# Mutations in a minibinder against AtoS

The target was the sensory histidine kinase AtoS from Gammaproteobacteria.

Target sequence: MAVIAIDRQGDVTTMNPAAEVITGYQRHELVGQPYSMLFDNTQFYSPVLDTLEHGTEHVALEISFPGRDRTIELSVTTSRIHNTHGEMIGALVIFSDLTARKRNPAPHGASRNASPHWVS

Starting binder: MAALVRHRLRQAKNHQQRVAAVREGKRILLEERAGMGDGEDDDTRFTLLKTRLIKAIIEFVDDRDETMALLDIATDGLP

Folding the sequences together gives this model.
């Protein structure tokens, strides 16, 4: 599961290793930079900008992300982040690669064929 | 699970207590995942649970380096 956090100005403050793998960008390349570097080919404004400006919460929104190597189908969830005083300090972006999950399920257990060999 | 993690993070006085809170939240999250099916509703529910855990960490932990350490703990091996 990939995590990116951005501040009120739209600059990336945090990204985890899963976000590096999915986006093809390393943390040192993006932290302190506008999040728009990830979405420069996104149609209209990204869901993240909508969350920052209007407070819209997106849950499992499917988008096509133009990654460094190829286009990736993502499930994206966005939410405003507040400090302990209730002040909005930015937005949280959580995403998963839908292509990898749907194309590569974990089939290892299903093909074991254990019952015929053991019973017989 | 989110309410429990937020409560424990708010009351935690050190890094070890915050790690314990995150690990407990992750354990509960994975137990709920194990009881789910493979439908789209199950995927959405699991996504919301993961989001609530991550949001609690970011909102309740002030130190940036500790936030990253706790996020690594929370997300490690998480589907």
């Amino acid at each position: 599961m990939a995590v990116i956090a951005i501040d009120r100005q739209g600059d990336v403050t945090t990204m985890n290793p899963a976000a590096e793998v999915i986006t093809g960008y390393q943390r040192h390349e993006l932290v302190g930079q506008p999040y728009s570097m990830l979405f420069d080919n996104t149609q209209f404004y990204s869901p993240v900008l909508d969350t920052l400006e209007h407070g819209t919460e997106h849950v499992a929104l499917e988008i096509s992300f133009p990654g460094r190597d190829r286009t990736i189908e993502l499930s994206v969830t966005t939410s405003r982040i507040h400090n302990t005083h209730g002040e909005m300090i930015g937005a949280l972006v959580i995403f998963s690669d839908l292509t990898a999950r749907k194309r590569n399920p974990a089939p290892h257990g299903a093909s074991r064929n254990a019952s015929p060999h053991w019973v017989s | 699970m989110a309410a429990l993690v937020r409560h424990r993070l708010r009351q935690a006085k050190n890094h070890q207590q915050r790690v314990a809170a995150v690990r407990e939240g992750k354990r509960i999250l994975l137990e709920e995942r194990a009881g789910m099916g493979d439908g789209e509703d199950d995927d959405t529910r699991f996504t919301l649970l993961k989001t609530r855990l991550i949001k609690a960490i970011i909102e309740f932990v002030d130190d940036r380096d500790e936030t990253m350490a706790l996020l690594d703990i929370a997300t490690d091996g998480l589907p």

Structures were modelled, and computation rather than measurement decided whether each mutation strengthened, weakened or maintained binding.

## Helix 3 and the target strand

We began with two mutations in the binder's third helix, K to M at position 55 and E to N at position 59. The mutant ranked far lower than the starting design, our initial reference. K55 had hydrogen-bonded to target S79 and the R80 backbone, while E59 had rested against target I81 and bonded to the H82 backbone. Methionine's side chain cannot donate such bonds, although the mutant could not be placed reliably enough to show what went missing.

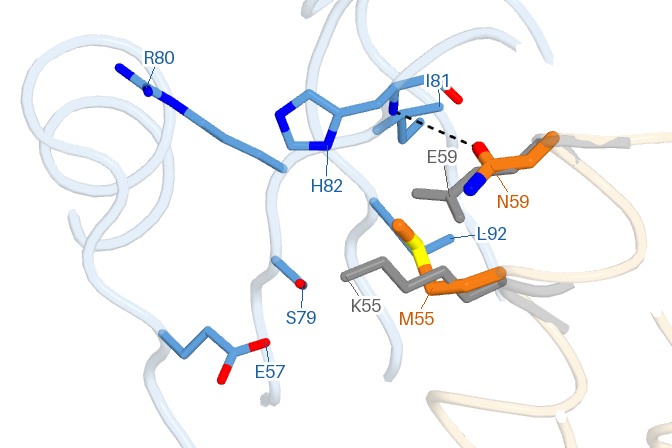
K to M at 55 and E to N at 59 near target S79 to H82, with old side chains gray, new ones orange and target residues blue. In every panel, a dashed line is a polar contact in that particular model; a bond that most other predictions lack is treated as absent in the text.

Next came E to D at position 59 with L to V at position 78, and predicted binding was greatly reduced. D59 kept its charge and its bond to the target's H82 backbone but lost I81, plausibly because aspartate is one carbon shorter. In the binder's tail, V78 gave up only a faint contact with target M1.

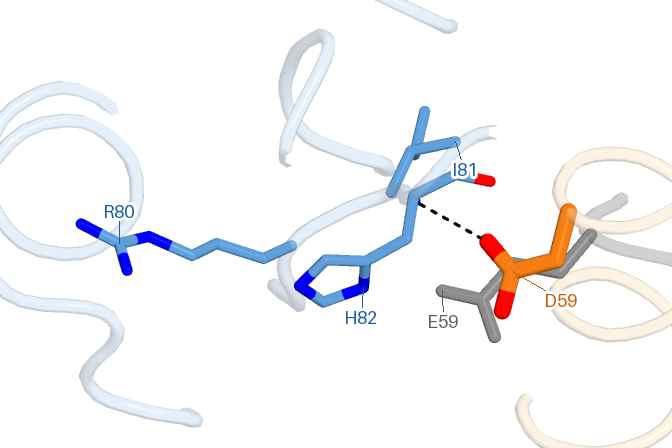
E to D at 59 beside target R80, I81 and H82.

With K to N at position 55 and E to Q at position 59, the binder scored below the reference. N55 kept the target's R80 backbone bond but traded S79 for contact with I81 and L92. Q59 left target I81 and bonded to the backbone of H82 and N83. The whole binder shifted, bringing its T75 to target M1 and N16, so neither mutation could be judged alone.

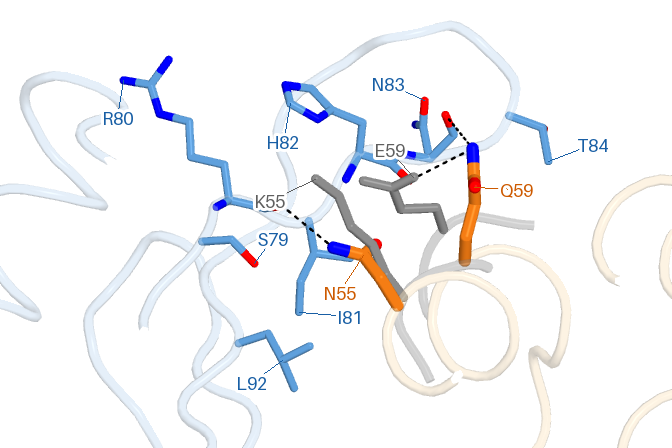
K to N at 55 and E to Q at 59 along target S79 to T84.

The mutant carrying I to K at position 58 and L to K at position 71 was predicted to bind much worse. I58 had nestled against target I81 and L92, while L71, in helix 4, had grazed target T14. No dependable arrangement emerged for the mutant, but putting a charge against a hydrophobic patch was a likely cost.

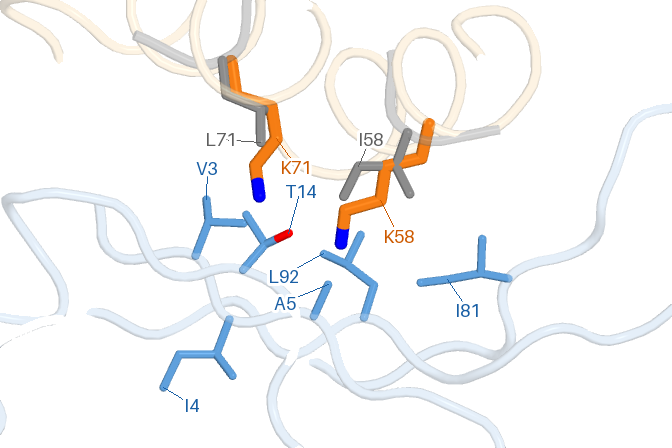
I to K at 58 and L to K at 71, overlaid on the earlier pose, near target T14, I81 and L92.

## The hydrophobic patch and its borders

For K to V at position 50 with I to L at position 54, predicted binding was improved. V50 stayed against target M1, perhaps suiting methionine better than a charged lysine had. L54 kept target V3 and I94 but released M1 and L92. Elsewhere, binder F46 met target M1, binder D72 formed a salt bridge with target R27, and binder T75 bonded to target N16, although K55 lost its bond to target S79. This mutant became the reference.

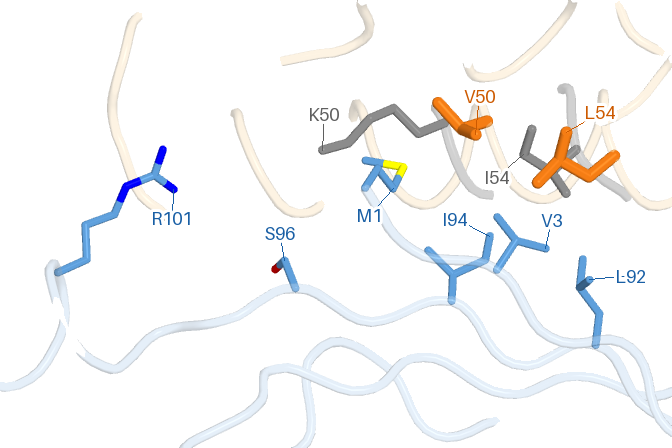
K to V at 50 and I to L at 54 near target M1, V3, L92 and I94.

On that background, L to E at position 48 and E to D at position 59 scored far below the reference. L48 had leaned on target V59, whereas E48 found no lasting partner. D59 lost the bond to the target's H82 backbone and only skimmed that region. Again, aspartate seemed too short.

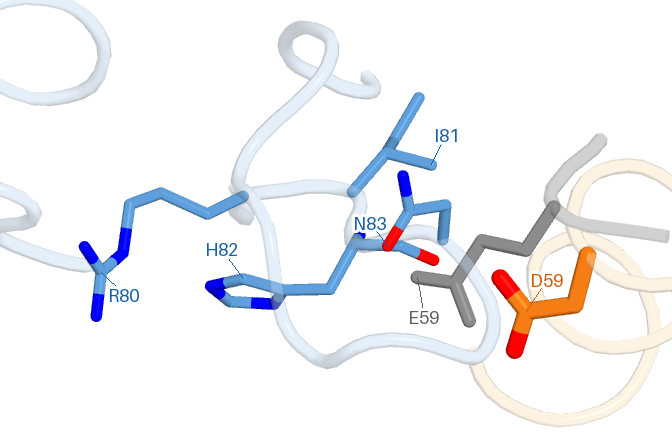
E to D at 59 facing target I81, H82 and N83.

Pairing L to Q at position 48 with D to F at position 72 was expected to reduce affinity. Q48 hardly reached target V59. F72 lay against target N16 and P17, but that contact may not have repaid the loss of aspartate's salt bridge to target R27.

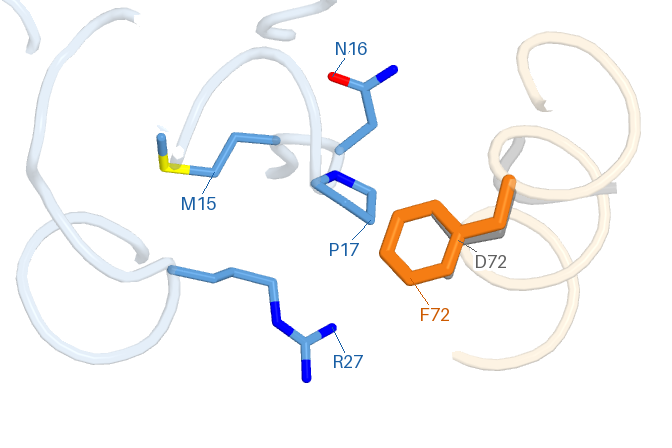
D to F at 72 among target N16, P17 and R27.

Another mutant combined T to I at position 47 with K to S at position 55, and it ranked lower. I47 touched target T77 just as threonine had. S55, probably too short, lost the bond to the target's R80 backbone. Binder L48, T51 and E59 also slipped off target V59, I94 and I81, respectively, despite some gains nearby.

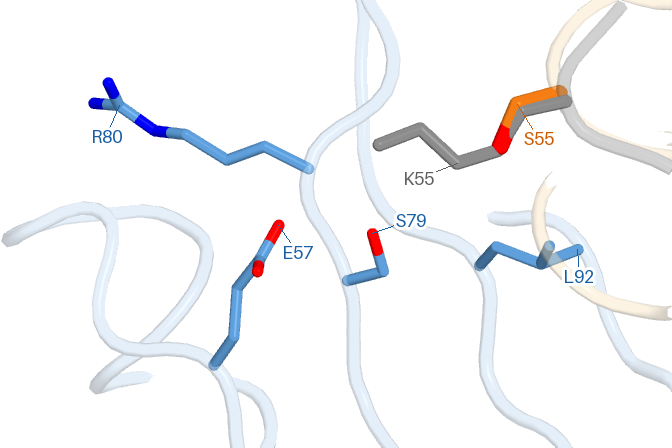
K to S at 55 near target S79, R80 and L92.

Then T to Q at position 47 joined E to N at position 59, and predicted binding was sharply reduced. Where threonine had simply touched target T77, Q47 bonded to S75 and T77 and reached A60. N59 kept the target's H82 backbone bond but no longer lay against I81 and H82, and binder T51 and L54 lost target I94. Extra hydrogen bonds apparently did not replace close packing.

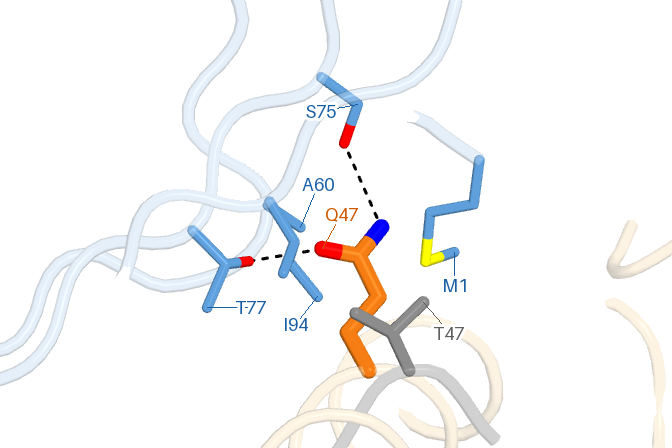
T to Q at 47 beside target A60, S75 and T77.

## Helix 4 and its neighbours

In helix 4, M to E at position 68 with T to Q at position 75 ranked far lower. E68 retained methionine's target partners, adding a hydrogen bond to T14 and a salt bridge to R27. Q75 kept the bond to target N16 and reached V3. However, binder D72 lost its own bridge to target R27, so the two acids may have competed for one arginine.

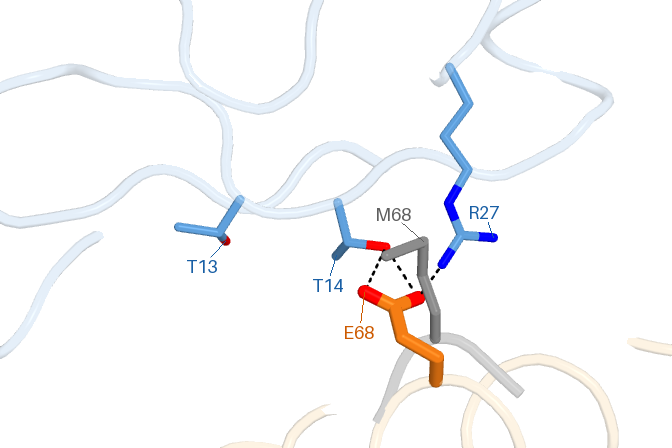
M to E at 68 near target T13, T14 and R27.

With T to V at position 51 and R to W at position 64, the design was predicted to bind worse. V51 preserved the contact with target I94, and W64 settled against target T13 and T14, where arginine had only brushed T13 and V31. Contacts were gained elsewhere too, so they did not explain the decline.

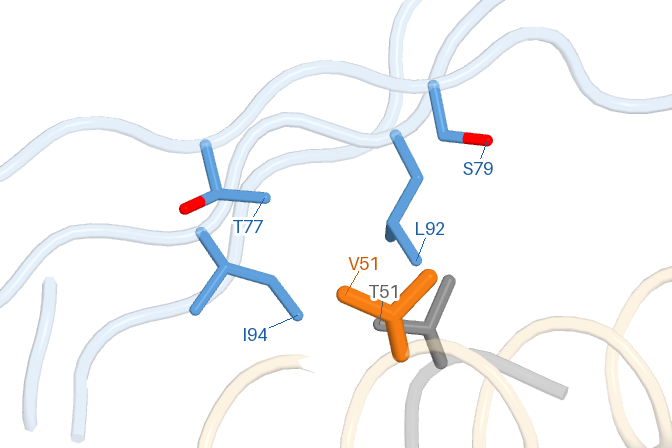
T to V at 51 among target T77, S79, L92 and I94.

Mutating L to K at position 48 and T to I at position 75 was expected to reduce affinity substantially. K48 still reached target V59, but brought a charge to that nonpolar neighbour. I75 touched target V3 and N16 but lacked threonine's hydroxyl, and the hydrogen bond to N16 disappeared. Either change could have contributed.

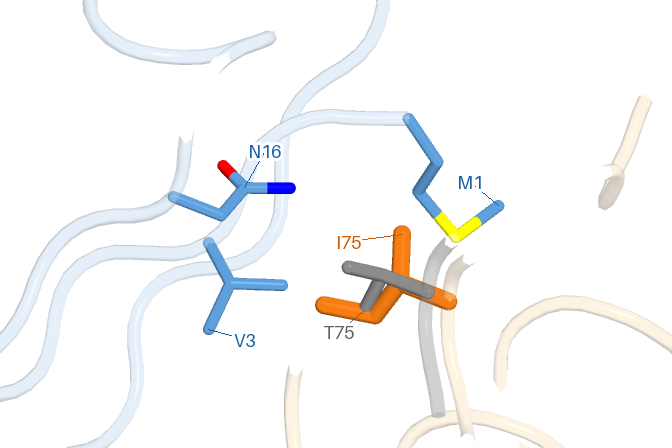
T to I at 75 beside target M1, V3 and N16.

## The inner and outer faces of helix 3

After L to F at position 48 and F to I at position 60, predicted binding was essentially unchanged, and the reference stayed. L48 had touched target V59 and F60 had touched target T84, but neither replacement held a steady contact. Both contacts therefore looked dispensable.

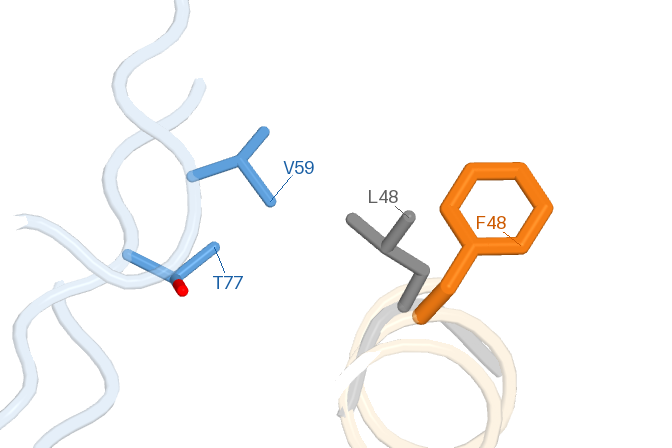
L to F at 48 near target V59 and T77.

The mutant with L to V at position 54 and F to N at position 60 scored above the reference and replaced it. Though smaller than leucine, V54 added target L92 to V3 and I94, while N60 only grazed target T84. Binder K55 regained its bond to target S79. Perhaps valine let the helix sit more snugly, although removing phenylalanine may also have helped.

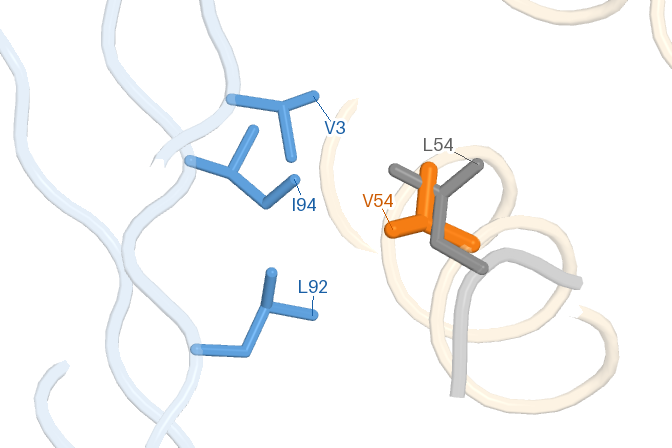
L to V at 54 facing target V3, L92 and I94.

Against this new reference, T to W at position 51 with K to I at position 55 ranked much lower. W51 kept target I94 and bonded to S79, but I55 exchanged lysine's bonds to target S79 and R80 for a nonpolar contact with L92. Binder T47 and E59 lost target T77 and I81, respectively, possibly because the bulky tryptophan disturbed the fit.

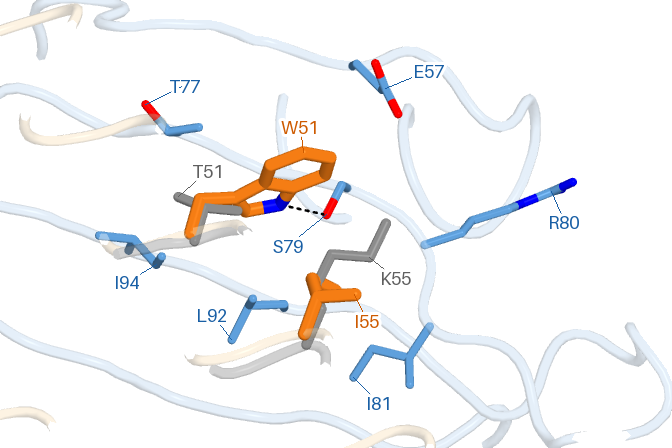
T to W at 51 and K to I at 55 near target S79, R80, L92 and I94.

E to A at position 24, in helix 2, together with R to E at position 45, in helix 3, left predicted binding about the same. Neither position engaged the target steadily before or after, which probably explained why altered charges were tolerated. These mutations were not carried forward.

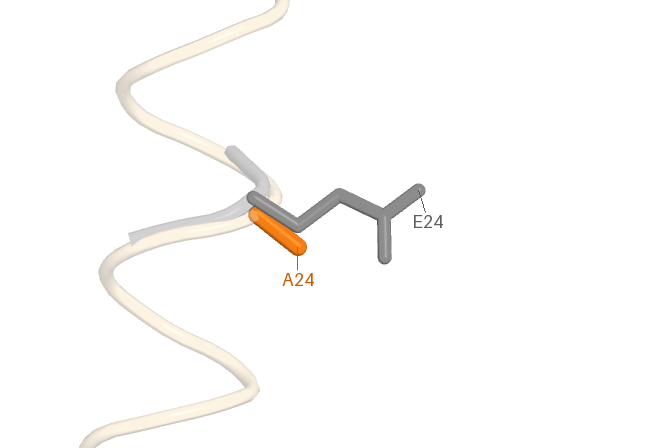
E to A at 24, with no target residue close enough to draw.

## The whole interface

The best design carried K to V at position 50, I to V at position 54 by way of leucine, and F to N at position 60. It ranked far higher than the start, and its interface was predicted with confidence.

Final binder: MAALVRHRLRQAKNHQQRVAAVREGKRILLEERAGMGDGEDDDTRFTLLVTRLVKAIIENVDDRDETMALLDIATDGLP

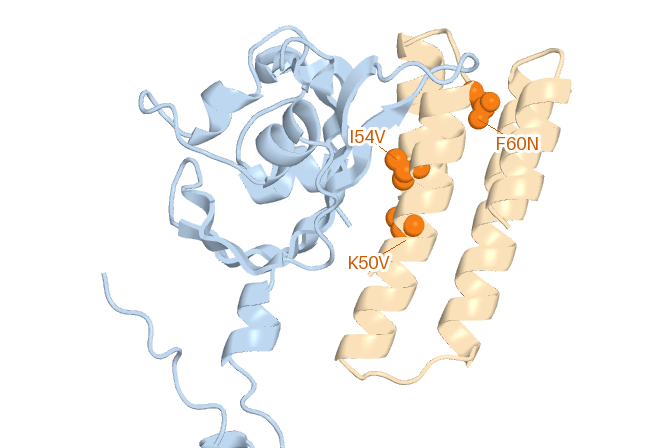
The final complex, with the target pale blue, the binder pale orange and side chains that differ from the start as orange spheres.

So what did AtoS want from a binder? Because mutations came in pairs, preferences at single positions remained inferences. Along binder helix 3, the predictions favored compact hydrophobic side chains: V50 against target M1, V54 against V3, L92 and I94, and I58 against I81. Binder F46, T47 and T51 completed that face. Beside it, they favored long polar side chains, with K55 bonding to target S79 and the R80 backbone, and E59 lying across target I81 to reach the H82 backbone.

On binder helix 4, the favored arrangement placed M68 and L71 against target T14, the acidic D72 opposite target R27, and the small polar T75 at target N16. Binder positions 24, 45 and 60 appeared tolerant.

The predictions disfavored mutants that replaced K55, E59, D72 or T75, put charges at 58, 68 or 71, or made position 48 polar. They also disfavored both mutants that replaced T51, each of which introduced a tryptophan at the interface. Gaining contacts was not, by itself, enough to improve predicted binding.